# An antibody Fv against a VapC family toxin

Target, a type II toxin-antitoxin VapC family toxin from Candidatus Sysuiplasma superficiale: MVVLDTNVAINVLHGDSGVIDAINTYSEGSKLSITVVNQYELLRELITEGEQGRERLREFLSALIIHTLGEKEINCSAEIYQKLKERGKHVNEPDIIIAGIAMSNSERLLTSDRDFRPIKSSSPVWDRQIILP

Starting antibody Fv: VH: DVQLQESGPSLVKPSQTLSLTCSVTGDSISSGLWSWIRKFPGNRLEYMGYVYKYIPPSYNPSLKSRISITRDTSKNQYYLDLNSVTTEDTATYYCANPNKDYWGQGTLVTVSA VL: DIVLTQSPATLSVTPGNSVSLSCRASQSVSTRLHWYQQKSHESPRLLIKAASTRASGIPSRFSGSGSGTDFTLSINSVETEDFGMYFCQQGLKAPHTFGGGTKLEIK

Predicted complex (target, then binder):
Amino acid sequence: MVVLDTNVAINVLHGDSGVIDAINTYSEGSKLSITVVNQYELLRELITEGEQGRERLREFLSALIIHTLGEKEINCSAEIYQKLKERGKHVNEPDIIIAGIAMSNSERLLTSDRDFRPIKSSSPVWDRQIILP
Amino acid sequence: DVQLQESGPSLVKPSQTLSLTCSVTGDSISSGLWSWIRKFPGNRLEYMGYVYKYIPPSYNPSLKSRISITRDTSKNQYYLDLNSVTTEDTATYYCANPNKDYWGQGTLVTVSA
Amino acid sequence: DIVLTQSPATLSVTPGNSVSLSCRASQSVSTRLHWYQQKSHESPRLLIKAASTRASGIPSRFSGSGSGTDFTLSINSVETEDFGMYFCQQGLKAPHTFGGGTKLEIK
């Protein structure tokens, strides 16, 4: 399963064929997912799109698995934070939590946000699981 | 091998609905973008619209109230319905996944009385 | 809608010479600009994906460049099999759109 970061999900909604091709490649036909953090960011970014935009977003979200933030996700997020701190790297807290949710569920995270590079470089497992096209 | 095959009428009268079927073998229409594209006399291409599993169909605004693209994943087929056709809808119609370079052979549809 | 303007409309060339075809977008399409060839009585064929990546099986004499709004397809040493129509297509935002085409013909 593939977890979509917020900007990737927005580009799917806009019809970006490059993003859709990447999703097809990495999902291999399995379901797509997002985290509750990404769900919040999508709702925040698209709340001004009016009634048609809200309907499109609801249809999109209804087709996705939405990963929550429970104990295992929090523990993984804290591990990522600690690894970054050891390396003197800074990543904003929402991105750490998104990565923690994806990694604790053993799923690939598809993102266009280069701010995930410090997380990728902190572990061979995270390097493979965070896809930055 | 992926193959796309258009099927449907070659002649349609004005005001009728043009209905075409794309049959796909070798890949699943459940993934990726599946499109209808037409070529007018004079070699102009028009992207009519597409379907993708996770979002509502996207249509060219010039066709918006007349076009419907639907799919049947159990048959691995997707469809074009174009309502209220005129002679200006005479074109060769292709089903396609252009980014994968998947194209049907094209079907000429003539709209005339 | 993103309008793609191709120029020239027709390009006459002697085989063996090189040519460049232009595609200009009305707003940035990043690198989501694709090039297709269509010969008479054939379906379109993908040449260049994402501005600069040759599709599988496309000869090295074809190359693409550009990003944002200005894109170029180059054909080095045109061969007789290269004559036909060439279209650019943007895939960044729906509705996806094609350019008006450039006809490449023998001089």

The binder's residues are marked HC for the heavy chain and LC for the light chain, and unmarked residues belong to the target. Numbering runs sequentially along each chain and follows no antibody scheme.

In the starting complex, the antibody covers the largely helical stretch from V12 to N24. CDR-H2 reaches a hydrophobic patch that includes L13, L32, F60, A63 and L64, while the light chain meets H14 through G18 and the acidic D21. All structures and binding effects here come from a computer model's assessment of the interface, and none is measured.

Each mutant is compared with the parent sequence, meaning the best design up to that point.

## Around S17 and I20

HC L33, in CDR-H1, rests against S17 and I20. What happens with the larger, aromatic side chain of HC L33W?

The mutant ranks about level with the parent sequence, which stays in place. Tryptophan keeps these contacts and reaches G15, and HC I55 picks up F60. However, the hydrogen bonds from HC S31 to N24 and from HC N99 to S17 disappear, so gains and losses may cancel.

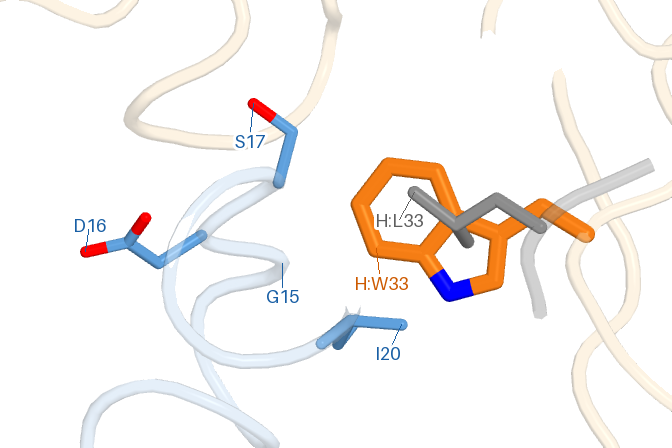
HC L33W beside G15, D16, S17 and I20, with the old side chain in gray, the new one in orange and target residues in blue. Only one of the repeated predictions is pictured each time, with dashes for its possible hydrogen bonds; only those that persist from model to model count as bonds in the text.

LC R32, in CDR-L1, lies against D16 and G18 and forms a salt bridge with D16. How does the substitution LC R32Y fare?

It is strongly disfavored by the calculation, which finds no reliable placement for the antibody. Tyrosine cannot form a salt bridge, so the likely problem is the loss of positive charge next to an acidic surface.

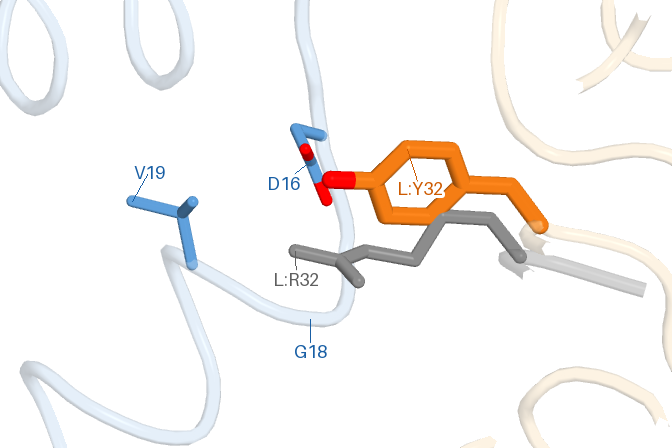
LC R32Y, superimposed on the parent's pose, with D16, G18 and V19.

LC G91, in CDR-L3, hydrogen-bonds to S17 through its backbone. What does a ring do here, in LC G91F?

This mutant is predicted to bind more weakly. Phenylalanine touches G18, but the position's hydrogen bonds to S17 are gone, as is the salt bridge between LC K49 and D21. New contacts elsewhere, including a hydrogen bond from HC Y54 to the L32 backbone, do not compensate. Glycine probably lets the loop approach more closely than a side chain allows.

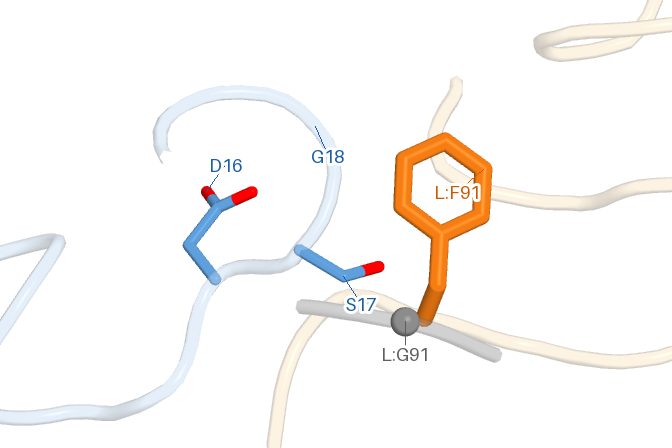
LC G91F with D16, S17 and G18.

Back at the leucine that touches S17 and I20, what is the effect of an acid, HC L33E?

The mutant ranks lower. Glutamate still meets I20 but no longer S17. Since leucine and tryptophan perform alike, this spot seems flexible about size and less willing to accept a charge against the nonpolar I20.

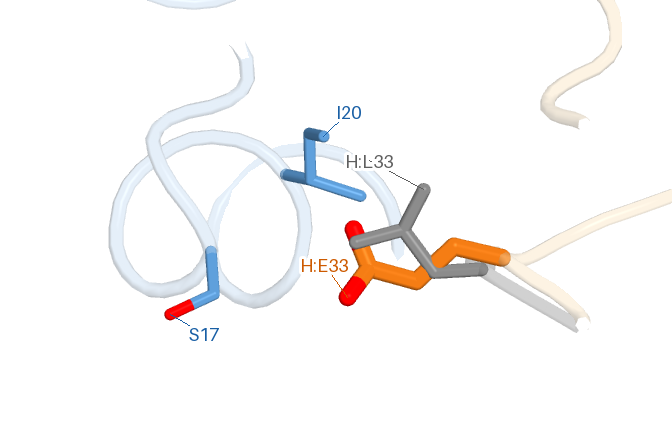
HC L33E with S17 and I20.

## The hydrophobic patch and its rim

HC Y54, in CDR-H2, nestles among L32, F60, A63 and L64. What follows when HC Y54F removes its hydroxyl?

The calculation sees little difference, and tyrosine is kept. The antibody shifts, placing phenylalanine against V12, F60 and A63, and nearby contacts rearrange. The hydroxyl appears dispensable at this stage, presumably because either ring can cover the nonpolar surface.

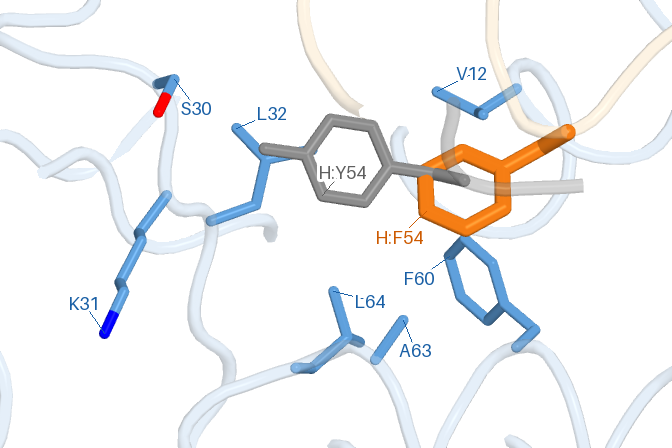
HC Y54F with V12, S30, K31, L32, F60, A63 and L64.

HC S31, in CDR-H1, makes a hydrogen bond to N24. How does HC S31G compare?

Its rank is essentially unchanged, so serine stays. Glycine only grazes N24, which suggests that the hydrogen bond contributes little.

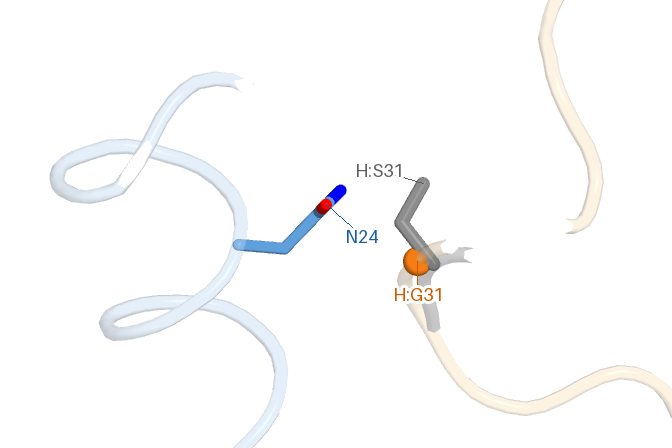
HC S31G with N24.

HC Y52, in CDR-H2, leans on V12 and I20. What comes of the substitution HC Y52R?

Predicted binding is far weaker, and no dependable pose emerges. A plausible explanation is that arginine replaces a flat ring with a flexible, charged group where the target's aliphatic side chains cannot offset the charge.

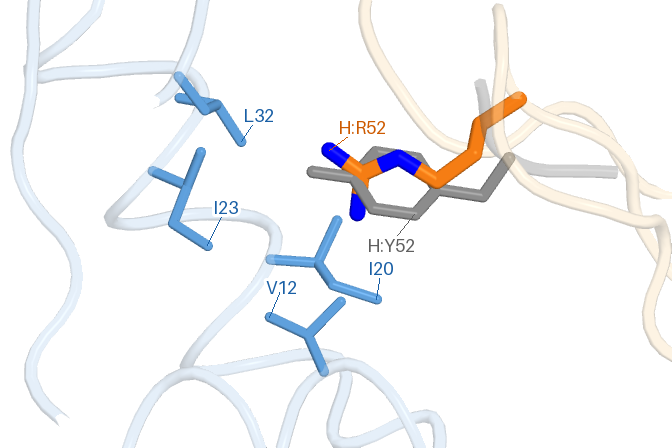
HC Y52R, superimposed on the parent's pose, with V12, I20, I23 and L32.

HC I55, in the same loop, contacts L13. How does a bigger hydrophobic residue, HC I55W, perform?

It ranks far below the parent sequence, and the model cannot settle on a convincing complex. Both residues are hydrophobic, so shape is the likelier issue: the rigid indole may not fit where isoleucine does.

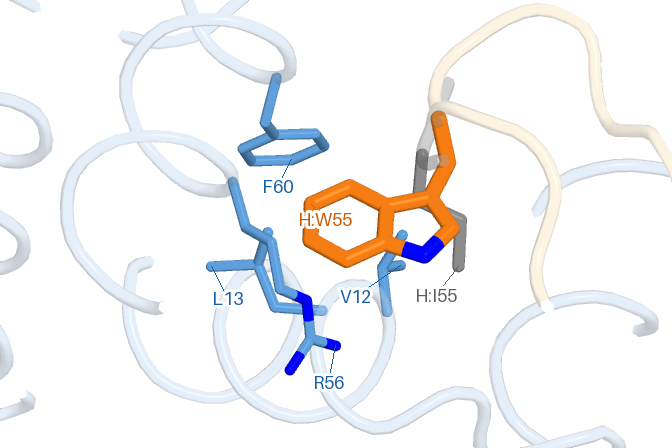
HC I55W with V12, L13, R56 and F60.

## CDR-L3 and the start of the helix

The parent sequence still has LC G91, with its backbone hydrogen bonds to S17. What does LC G91E do?

The calculation disfavors it heavily and leaves the pose uncertain. Phenylalanine also ranks lower here, so any sizable side chain may obstruct the backbone's approach. A negative charge near D16 and D21 could add a further penalty.

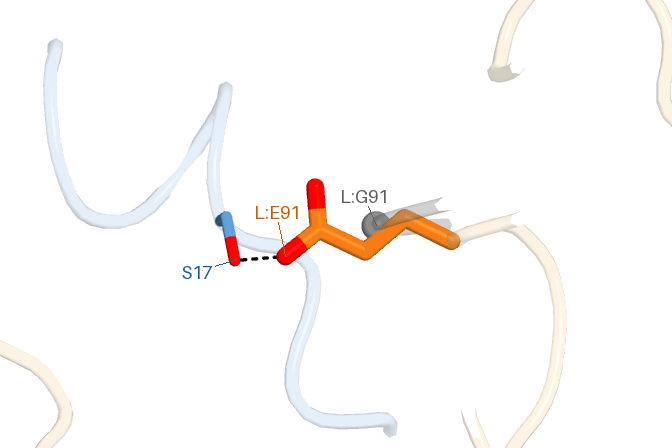
LC G91E with S17.

Next door, LC L92 shares a backbone-to-backbone hydrogen bond with D16. What changes with LC L92K?

This mutant is predicted to bind more tightly and becomes the parent sequence. The backbone hydrogen bond now goes to G18, while HC S31 loses its bond to N24 and HC L33 leaves S17. Lysine forms no salt bridge, so the contacts do not fully explain the gain. Its charge may suit the acidic neighborhood, or the altered backbone pairing may seat the antibody better.

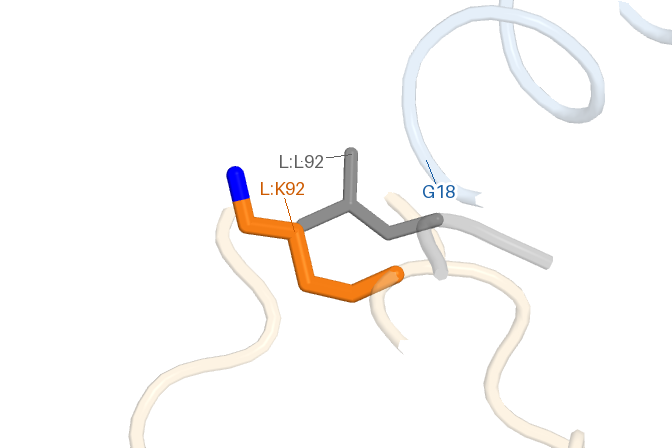
LC L92K with G18, the previous binder superimposed on the new pose.

## CDR-H1 and the loop around G29

With LC L92K in place, HC S31 hydrogen-bonds to the backbone of G29. What is the result of HC S31F?

The substitution is favored by the calculation and is carried forward. Phenylalanine lies against K31, probably using the aliphatic part of that lysine. Across the interface, LC R32 gains a salt bridge with D21 and LC H96 a hydrogen bond to S17, so some of the benefit may be indirect.

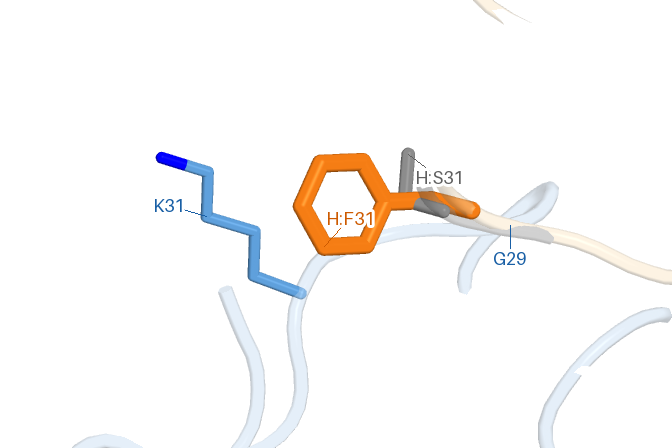
HC S31F with G29 and K31.

HC F31 now rests on the target's K31. How does exchanging the ring for an acid, HC F31E, turn out?

The mutant ranks higher and takes over as the parent sequence. Glutamate extends along G29, S30 and K31. No salt bridge appears, but broader contact and a charge complementary to K31 could both help.

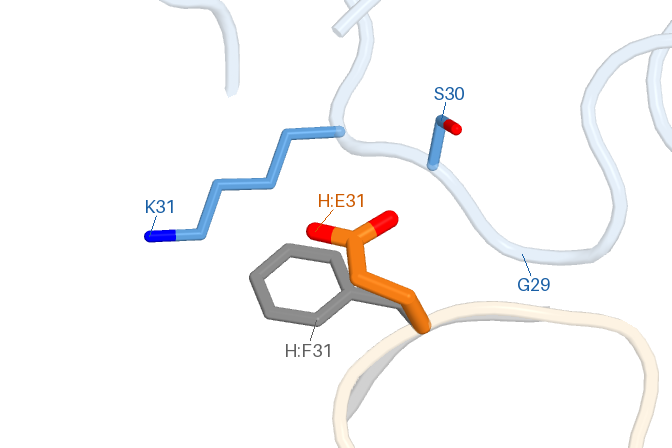
HC F31E with G29, S30 and K31.

The adjacent HC G32 only brushes N24 and G29. What happens when HC G32M adds a side chain?

Its rank drops sharply, so glycine remains. Methionine contacts G29, but HC L33 comes off I20, and HC Y52 loses the packing and hydrogen bond it has with N24 in the parent sequence. The added bulk seems to pry these neighbors from the helix.

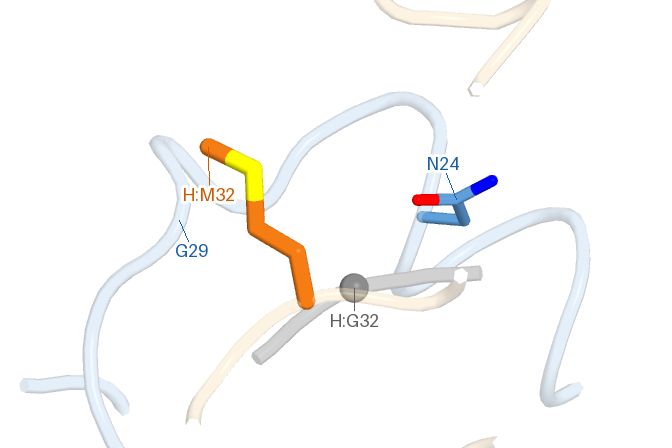
HC G32M with N24 and G29.

HC E31 runs along G29, S30 and K31. What does reversing its charge with HC E31R do?

This mutant is predicted to bind much more weakly, and glutamate is retained. Arginine touches only G29, and the antibody shifts. HC L33 and HC Y52 both lose N24, and fresh contacts with V12, E59 and D16 elsewhere do not make up for it. Repulsion from K31 would fit the series, since phenylalanine improves on serine, glutamate improves on phenylalanine, and arginine falls far behind glutamate.

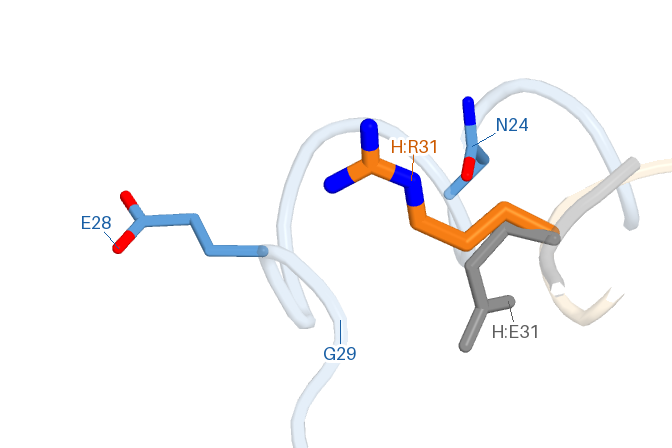
HC E31R with N24, E28 and G29, the previous binder superimposed on the new pose.

## What the target asks of a binder

The best design carries HC S31E and LC L92K. It ranks far above the starting antibody, and its interface is predicted with confidence.

Its sequence: VH: DVQLQESGPSLVKPSQTLSLTCSVTGDSISEGLWSWIRKFPGNRLEYMGYVYKYIPPSYNPSLKSRISITRDTSKNQYYLDLNSVTTEDTATYYCANPNKDYWGQGTLVTVSA VL: DIVLTQSPATLSVTPGNSVSLSCRASQSVSTRLHWYQQKSHESPRLLIKAASTRASGIPSRFSGSGSGTDFTLSINSVETEDFGMYFCQQGKKAPHTFGGGTKLEIK

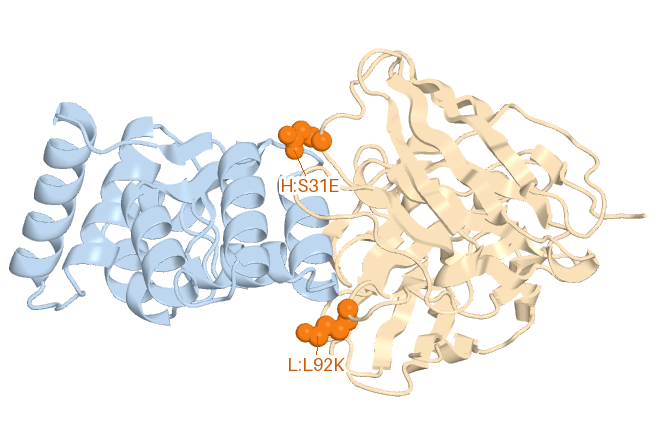
The whole final complex, with the target in pale blue, the binder in pale orange and the side chains that differ from the start as orange spheres.

On the hydrophobic surface, the predictions favor aromatic rings at HC 52, against I20 and N24, and at HC 54, against L32, F60, A63 and L64. They also favor isoleucine over tryptophan at HC 55 beside L13, and a nonpolar residue at HC 33 over I20.

At the polar edges, they favor complementary charge: arginine at LC 32 for D21, lysine at LC 92 near the start of the helix, and glutamate at HC 31 beside K31. The framework residue LC K49 also pairs with E28 in the final model, though no mutant tests it.

Glycine is preferred at LC 91 and HC 32, where the loops appear to need a close approach. The predictions argue against adding bulk at those positions or at HC 55, removing the charge at LC 32, placing an acid at HC 33 or LC 91, and putting arginine at HC 31 or HC 52.